Engineer: The target is phosphoenolpyruvate guanylyltransferase from Pseudonocardiaceae: MHQDSAESTVDLVVPVKSLDEGKSRLYRSLGHDDLDRHRALVLAIVTDTIDAALRAARVRRAVVVTPDPEVLATVAALGAIGLRDTQEGDLNASLSFGHFFLRGADAHANVGVLLADLPALRPDELDACVDAARGRRAMCTDRHGTGTALLLTGAGQQLQPRFGAGSASAHRATGAVPLDGSWPRLRCDVDTAADLLEATALGLGARTHALVSAWDGRPAQPMAVTGSSPGLR

The starting design is a 74-residue minibinder: VKKEDFKKALEPLKKKDPKAYKKILKKVEEAFKTRKNFLLELLQIKAELMLYYPKFGLDYDSLDKLDESIKKLQ

Co-folded model of the target and the binder:
């Protein structure tokens, strides 16, 4: 029974903040004063992450916990389950809510937490990571080794989410084994412009790629330095 | 599954957190009135209740009975 191929799948909880409040560091580091572009970019990053996760063979289903009605509608269209988040910014309470929902639907589900800031995520890396866990409580850290991109638990295990600053160490203290696979795309969370550049080099998902490509033709910096003489022509 | 199963599980919140009690009760009543996405709504309501039980140190008997009742819909 425990070697049945059906038992190798995971149900994911994916927390997403309101688009208005998410990724403020990314917004500031890009140097644009355009909130509509920011919202579109954050939505594209979230959507590409969830789309890749849903296409992974090891992912049976994903619930997206979010207060944002546009995100709820978008993820439902992708085939994820949207759960309206009423936990008022308490990330670990939001994750517990999603976990309780999944375990209510299937008490024996393997449950994982995936962050929605991985615009270069590929299904094959996610599958490899889930397989490497072998049903243990495990985690995939971010590329700095300090955060948690993916937390995995097996059937009957408590989620024990400790997301926040230093979450890799906190999750290790709960018995989550850090997994050693390369998985550069799974580890590439995007929080700043430099992160987005790194994710671009790894290969962005289609929605994020389209926005970044459309915007690369515009100057990121003020023109004042080069425009000391407007009659340069 | 019966509306009373939810009301029993919700009752300890009436004094502990009256605002949460009223909010969740309204969700219960709407779910049973409309029966729209019924199982999904019931699972969400139970998941929300489970956040409060450890917060207030509540006895799980009513919540466990509610869980058993919901599983019969699956």
């Amino acid at each position: 029974m425990h070697q049945d191929s059906a038992e190798s799948t995971v149900d994911l909880v994916v927390p997403v903040k309101s688009l208005d409040e998410g990724k403020s560091r990314l917004y500031r580091s890009l140097g644009h004063d355009d909130l509509d572009r920011h919202r579109a970019l954050v939505l594209a990053i979230v959507t590409d992450t969830i789309d890749a996760a849903l296409r992974a063979a090891r992912v049976r289903r994903a619930v997206v916990v979010t207060p944002d009605p546009e995100v709820l509608a978008t993820v439902a269209a992708l085939g994820a389950i949207g759960l309206r988040d009423t936990q008022e910014g308490d990330l670990n309470a939001s994750l517990s809510f999603g976990h309780f929902f999944l375990r209510g639907a299937d008490a024996h589900a393997n449950v994982g937490v995936l962050l929605a800031d991985l615009p270069a995520l590929r299904p094959d890396e996610l599958d490899a990571c889930v397989d490497a866990a072998r049903g243990r409580r495990a985690m995939c850290t971010d590329r700095h080794g300090t955060g948690t991109a993916l937390l995995l638990t097996g059937a009957g295990q408590q989620l024990q989410p400790r997301f926040g600053a230093g979450s890799a160490s906190a999750h290790r203290a709960t018995g989550a084994v850090p997994l050693d696979g390369s998985w550069p795309r799974l580890r590439c969370d995007v929080d700043t412009a430099a992160d987005l550049l790194e994710a671009t080099a790894l290969g962005l998902g289609a929605r994020t790629h389209a926005l970044v490509s459309a915007w690369d033709g515009r100057p990121a910096q003020p023109m004042a330095v080069t425009g000391s003489s407007p009659g340069l022509r | 599954v019966k509306k009373e199963d939810f009301k029993k599980a919700l009752e300890p919140l009436k004094k502990k957190d009256p605002k949460a009690y009223k909010k969740i009760l309204k969700k219960v009543e709407e779910a049973f009135k409309t029966r729209k996405n019924f199982l999904l709504e019931l699972l969400q309501i139970k998941a929300e209740l489970m956040l409060y039980y450890p917060k207030f140190g509540l006895d799980y008997d009513s919540l466990d009975k509610l869980d058993e009742s919901i599983k019969k819909l699956q």

Where do they meet?

Analyst: Mainly along a target helix bearing Phe97, Phe100 and Phe101, followed by the small Gly104 and Ala105. Target Leu83, Thr86, Gln87 and Ser96 lie nearby. The binder's third helix covers this patch with Leu40, Leu43, Gln44, Ala47, Met50 and Leu51, while its terminal Gln74 hydrogen-bonds to the backbone of target Gly104 and Ala105. All structures here are computed, so every binding effect is a prediction rather than a measurement.

Engineer: Call the best design so far the incumbent. Imagine a mutant binder that differs from it only by Ala47→Val. How does its affinity compare?

Analyst: It is predicted to be far lower. Binder Ala47 nestles among target Phe97, Phe100 and Phe101, and with valine no reliable bound arrangement emerges. The rings probably leave room for a methyl group but not a branched side chain.

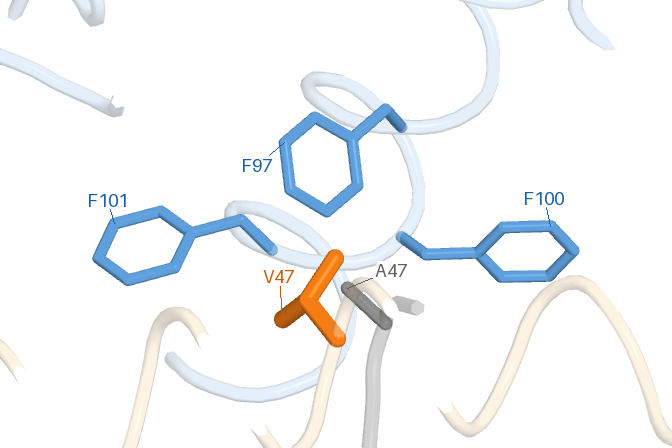
Ala47→Val beside target Phe97, Phe100 and Phe101, with the old side chain gray, the new one orange and target residues blue. Only one of the repeated predictions is pictured each time, with dashes for its possible hydrogen bonds; the text follows the consensus of the predictions, so the two can differ.

Engineer: Does Leu43→Gly do anything to binding?

Analyst: Yes, it greatly weakens predicted binding. The leucine covers target Phe101, Gly104 and Ala105, whereas the mutant cannot be placed with confidence. Glycine removes that nonpolar cover and tends to loosen helices, and either could matter.

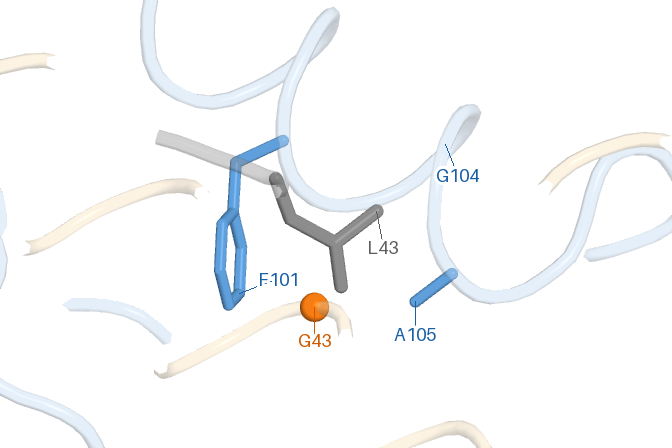
Leu43→Gly with target Phe101, Gly104 and Ala105.

Engineer: Is Ala47→Leu harmful or helpful to the complex?

Analyst: Very harmful, by prediction. Alanine's fit against the target's phenylalanines gives way to an uncertain placement. As with valine, the likely trouble is too much bulk where the helices approach closely.

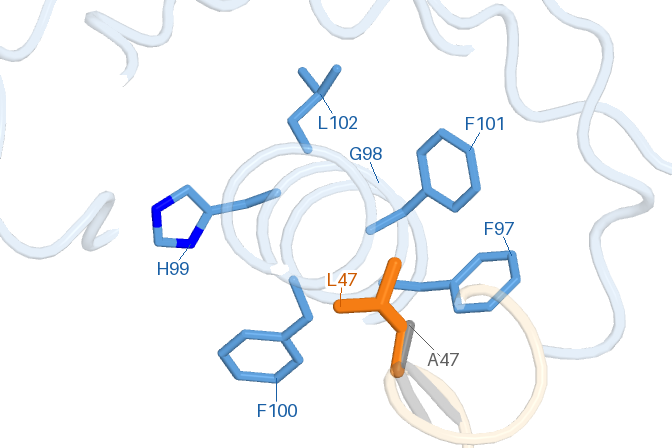
Ala47→Leu overlaid on the earlier pose, with target Phe97 through Leu102.

Engineer: Classify Met50→Phe: enhancing, neutral or detrimental?

Analyst: Strongly detrimental to modelled affinity. Binder Met50 rests against target Phe100. A rigid ring might fit this design less easily than flexible methionine, but the mutant gives no trustworthy complex in which to check.

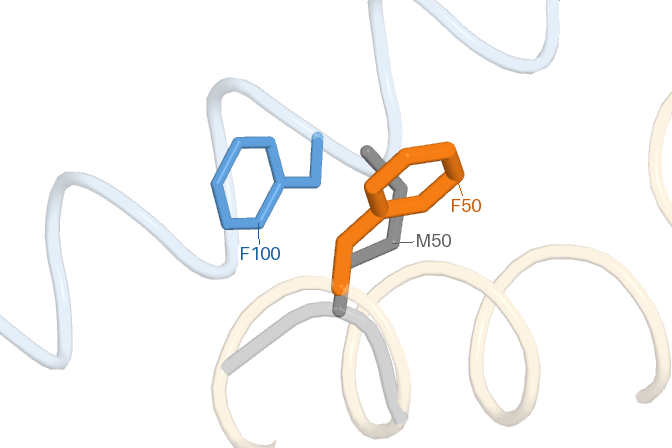
Met50→Phe overlaid on the earlier pose, with target Phe100.

Engineer: Is Lys46→Arg + Glu48→Ala predicted to improve on the incumbent?

Analyst: No, it is a large step backward. Binder Lys46 grazes target Gly104, and binder Glu48 grazes target Thr86 and Phe97. The mutant's position is unresolved. Such light contacts don't explain the loss, and neither swap can be blamed alone.

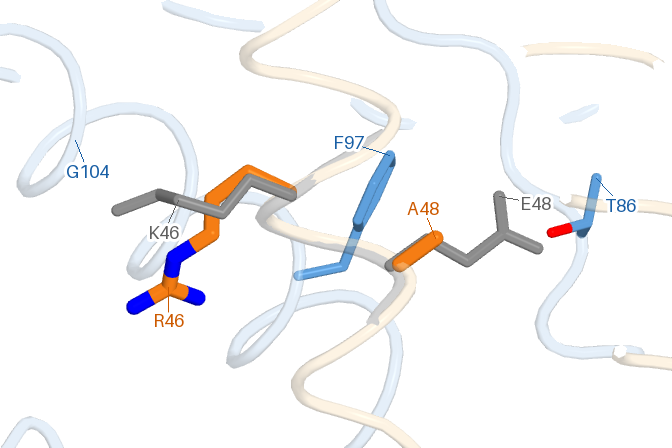
Lys46→Arg + Glu48→Ala overlaid on the earlier pose, with target Thr86, Phe97 and Gly104.

Engineer: Suppose the only change is Met50→Ala. How does affinity compare?

Analyst: It is expected to be much lower. The binder no longer settles convincingly on the target, plausibly because alanine is too short to replace methionine against target Phe100.

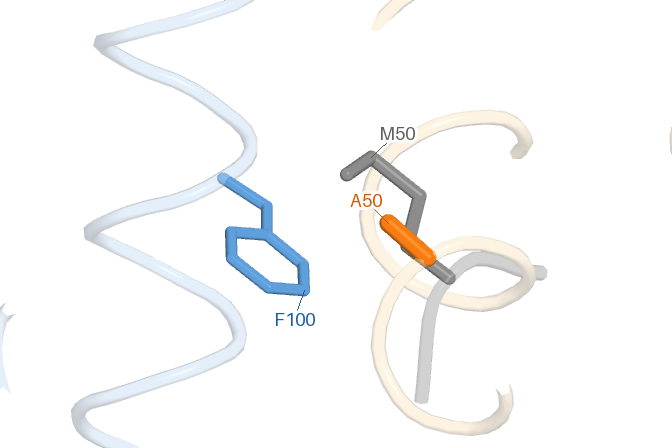
Met50→Ala with target Phe100.

Engineer: Does Met50→Ala + Leu51→Asn affect binding?

Analyst: Yes, computed binding weakens sharply, so the starting design remains the incumbent. Binder Leu51 lies against target Gln87, Ser96, Phe97 and Phe100, sharing that last ring with binder Met50. The mutant has no dependable pose. Polar asparagine may suit the rings poorly, but Met50→Ala is already very damaging alone, so asparagine's share is unknown.

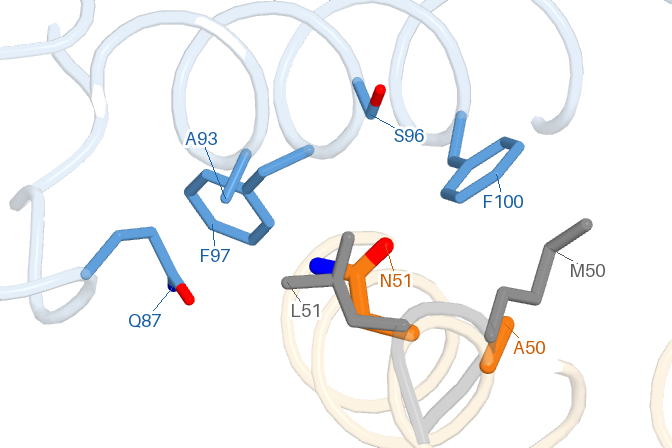
Met50→Ala + Leu51→Asn overlaid on the earlier pose, with target Gln87, Ala93, Ser96, Phe97 and Phe100.

Engineer: Does Pro54→Gln help or harm the complex?

Analyst: It helps greatly in the prediction, and this mutant becomes the incumbent. Proline has no consistent target contact, and glutamine only brushes target Phe100, which hardly explains the gain. Proline lacks the backbone NH needed for helical hydrogen bonding, so replacing it may steady the binding helix.

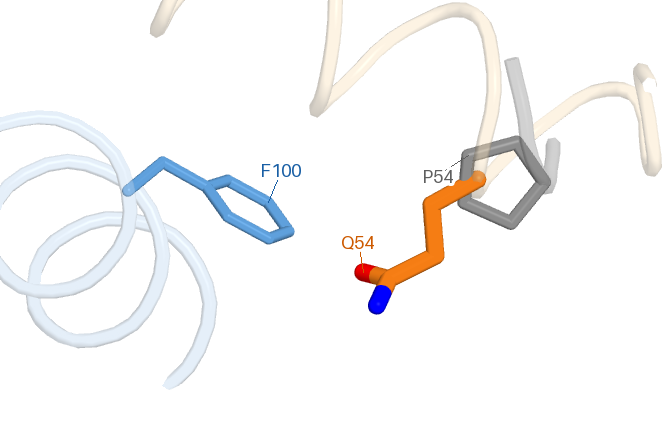
Pro54→Gln with target Phe100.

Engineer: With Gln54 carried forward, is Glu48→Lys enhancing, neutral or detrimental?

Analyst: Neutral for predicted affinity, and it is not kept. Where glutamate only skims target Thr86 and Phe97, lysine hydrogen-bonds to target Thr86 and Gln87. However, binder Gln74 loses its bond to the backbone of target Gly104, so gain and loss may cancel.

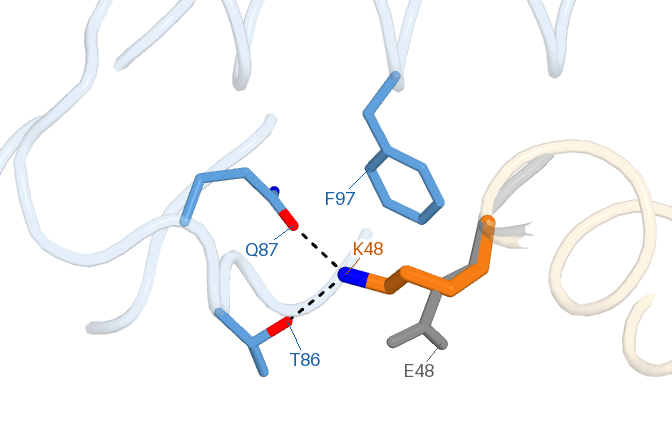
Glu48→Lys with target Thr86, Gln87 and Phe97.

Engineer: Is Ala47→Val predicted to be an improvement on this incumbent?

Analyst: No, it is again a major setback. Alanine sits against target Phe97, Phe100 and Phe101, and valine leaves the binding mode in doubt. Having Gln54 in the binder apparently does not relieve the crowding.

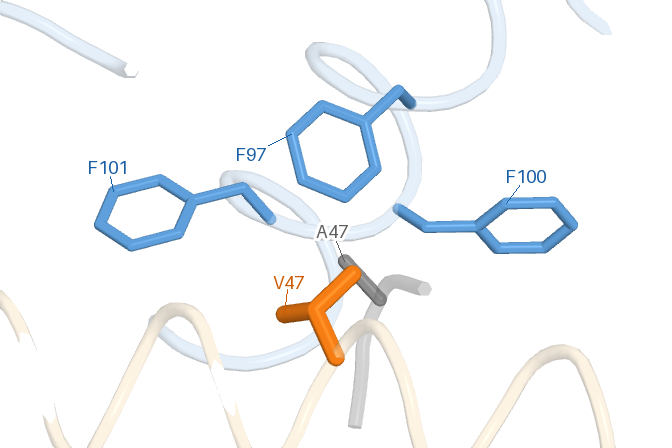
Ala47→Val with target Phe97, Phe100 and Phe101.

Engineer: Picture the incumbent with just Leu51→Val. Where does its affinity stand?

Analyst: Higher, as modelled, and the swap is kept. Valine gives up leucine's contact with target Gln87 but still meets Ser96, Phe97 and Phe100. Hydrogen bonds also appear from binder Glu48 to target Thr86 and from binder Gln54 to target Ser96. The shorter side chain may let its neighbors settle closer.

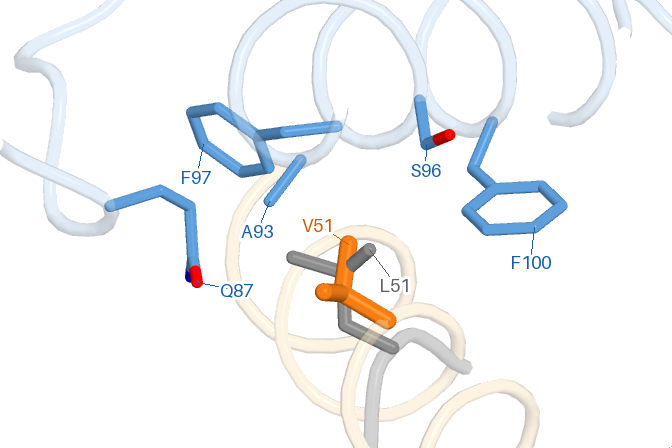
Leu51→Val with target Gln87, Ala93, Ser96, Phe97 and Phe100.

Engineer: Does Lys46→Arg + Glu48→Gln make any difference?

Analyst: Yes, it strengthens predicted binding, and both swaps join the incumbent. Lysine only grazes target Gly104, whereas arginine hydrogen-bonds to the backbone of target Phe100. Glutamine keeps glutamate's bond to target Thr86 and its contact with Phe97, and adds a bond to target Gln87. Its amide can both donate and accept hydrogen bonds, which may suit that loop, but the credit belongs to the pair.

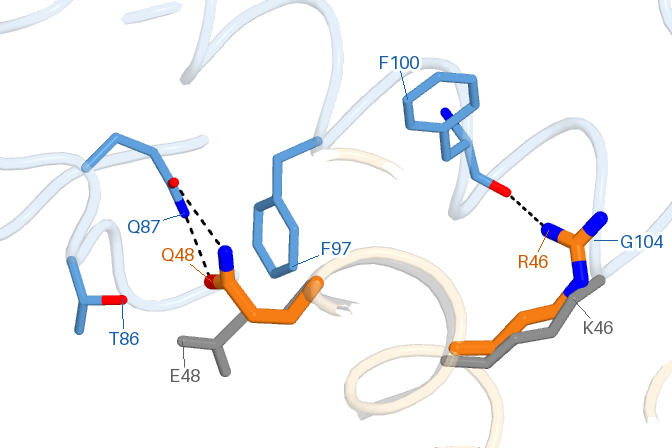
Lys46→Arg + Glu48→Gln with target Thr86, Gln87, Phe97, Phe100 and Gly104.

Engineer: Is Met50→Phe harmful or helpful in this setting?

Analyst: Neither, as the prediction is roughly unchanged, so methionine stays. Both side chains lean on target Phe100, and in the mutant binder Arg46 also meets target Gly104. The same swap is very damaging in the starting design, so tolerance seems to depend on the surrounding interface.

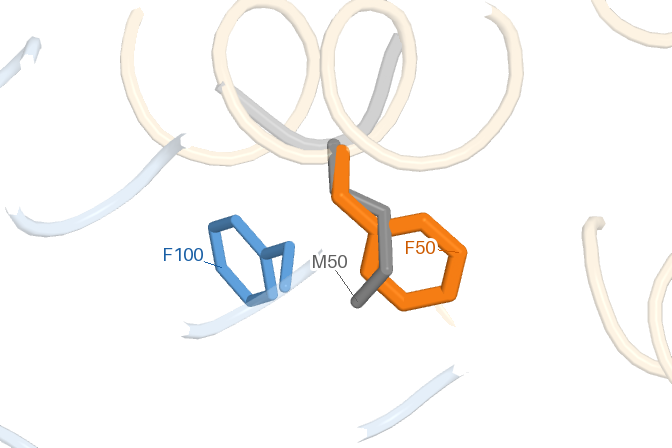
Met50→Phe with target Phe100.

Engineer: How would you classify Tyr60→Ala?

Analyst: Neutral for computed affinity, so the incumbent stands. Tyr60, on the binder's fourth helix, has only a glancing contact with target Phe100, and alanine has no lasting one. That contact appears dispensable.

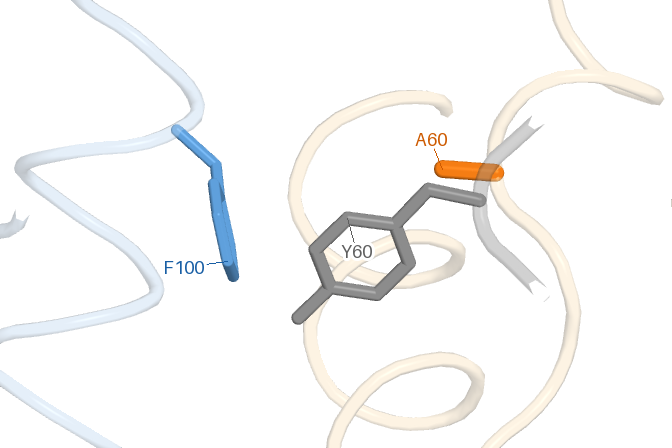
Tyr60→Ala with target Phe100.

Engineer: Is Tyr60→Val expected to beat the incumbent?

Analyst: No, they come out roughly equal, and tyrosine stays. Valine also loses the light touch on target Phe100, while binder Arg46 gains contact with target Gly104. Together with alanine, this suggests the position contributes little to the interface.

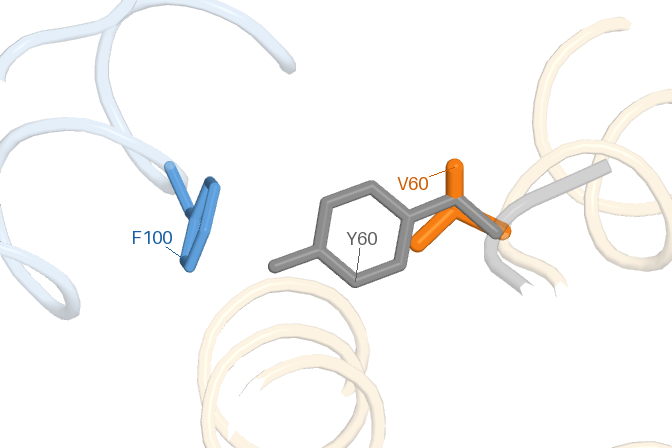
Tyr60→Val with target Phe100.

Engineer: Imagine the incumbent with Leu43→Ile + Arg46→Glu. How does affinity compare?

Analyst: It is predicted to be lower, and neither swap is kept. Isoleucine retains target Phe101 and Gly104 but loses Ala105. Glutamate makes no stable target contact and cannot donate a hydrogen bond as arginine does to the backbone of target Phe100. Either loss could be responsible.

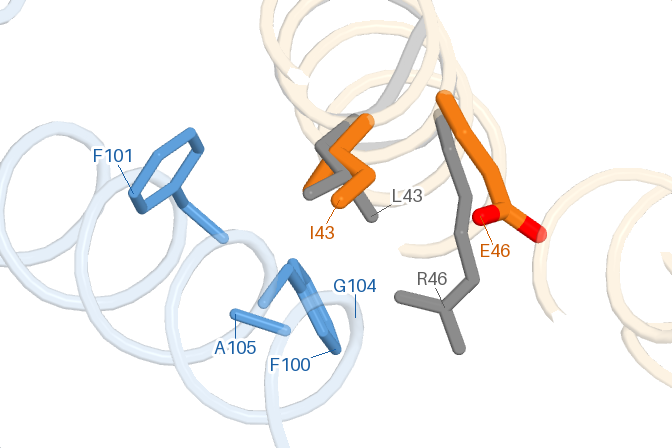
Leu43→Ile + Arg46→Glu with target Phe100, Phe101, Gly104 and Ala105.

Engineer: Does Val51→Ala change binding at all?

Analyst: Yes, it weakens modelled binding severely, so valine stays. Alanine still reaches target Phe100 but loses Ser96 and Phe97, and binder Gln48 loses its bond to target Gln87. Since valine outdoes both leucine and alanine, this spot seems to favor an intermediate size.

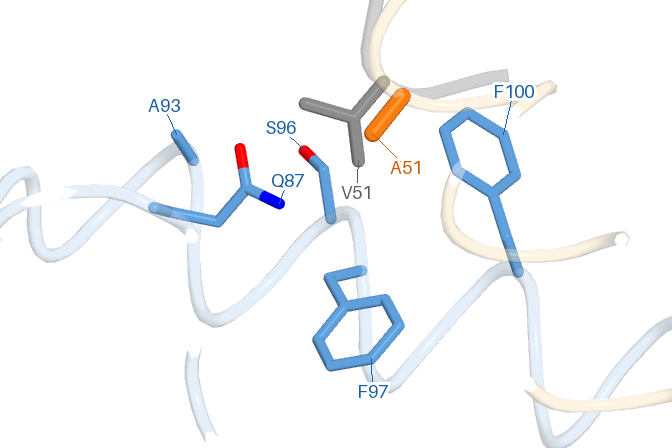
Val51→Ala with target Gln87, Ala93, Ser96, Phe97 and Phe100.

Engineer: Is Leu43→Asn helpful or harmful?

Analyst: Harmful, according to the prediction. Asparagine keeps contact with target Phe101 but not with Gly104 or Ala105. Leucine's nonpolar, forked end probably covers that shallow surface better than a polar amide does.

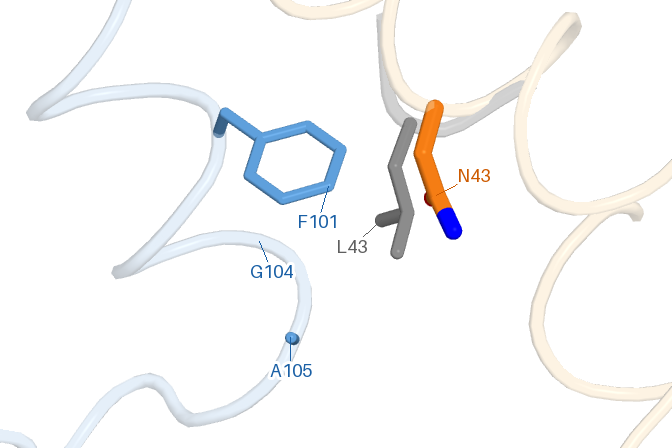
Leu43→Asn with target Phe101, Gly104 and Ala105.

Engineer: Which design comes out best overall?

Analyst: The one carrying Lys46→Arg + Glu48→Gln + Leu51→Val + Pro54→Gln: VKKEDFKKALEPLKKKDPKAYKKILKKVEEAFKTRKNFLLELLQIRAQLMVYYQKFGLDYDSLDKLDESIKKLQ

It is predicted to bind far better than the starting design, and its interface is modelled with confidence.

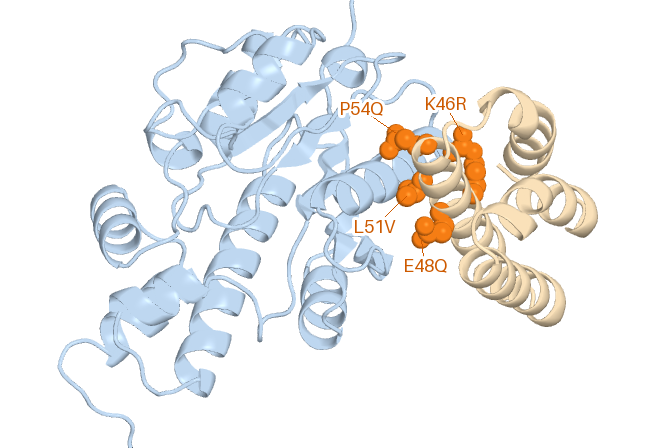
The whole final complex, with the target pale blue, the binder pale orange and side chains that differ from the start as orange spheres.

Engineer: What does this target want from a binder?

Analyst: The predictions favor a helix with closely sized nonpolar side chains against target Phe97, Phe100 and Phe101. On the binder, that means a tiny alanine at 47, a compact valine at 51, and leucine at 43 to extend over target Gly104 and Ala105. Methionine is the safer choice at binder position 50, with phenylalanine tolerated only in the improved design.

Around that core, they favor hydrogen-bonding side chains: binder Arg46 to the backbone of target Phe100 together with binder Gln48 to target Thr86 and Gln87, and binder Gln54 to target Ser96. Binder Leu40, Gln44 and Gln74 also make contact, but no swap tests them, while position 60 accepts smaller residues.

In the binder, the predictions argue against proline at 54, extra bulk at 47, alanine at 50 or 51, and glycine or asparagine at 43. They also disfavor Ile43 paired with Glu46 and, in the starting design, Arg46 paired with Ala48.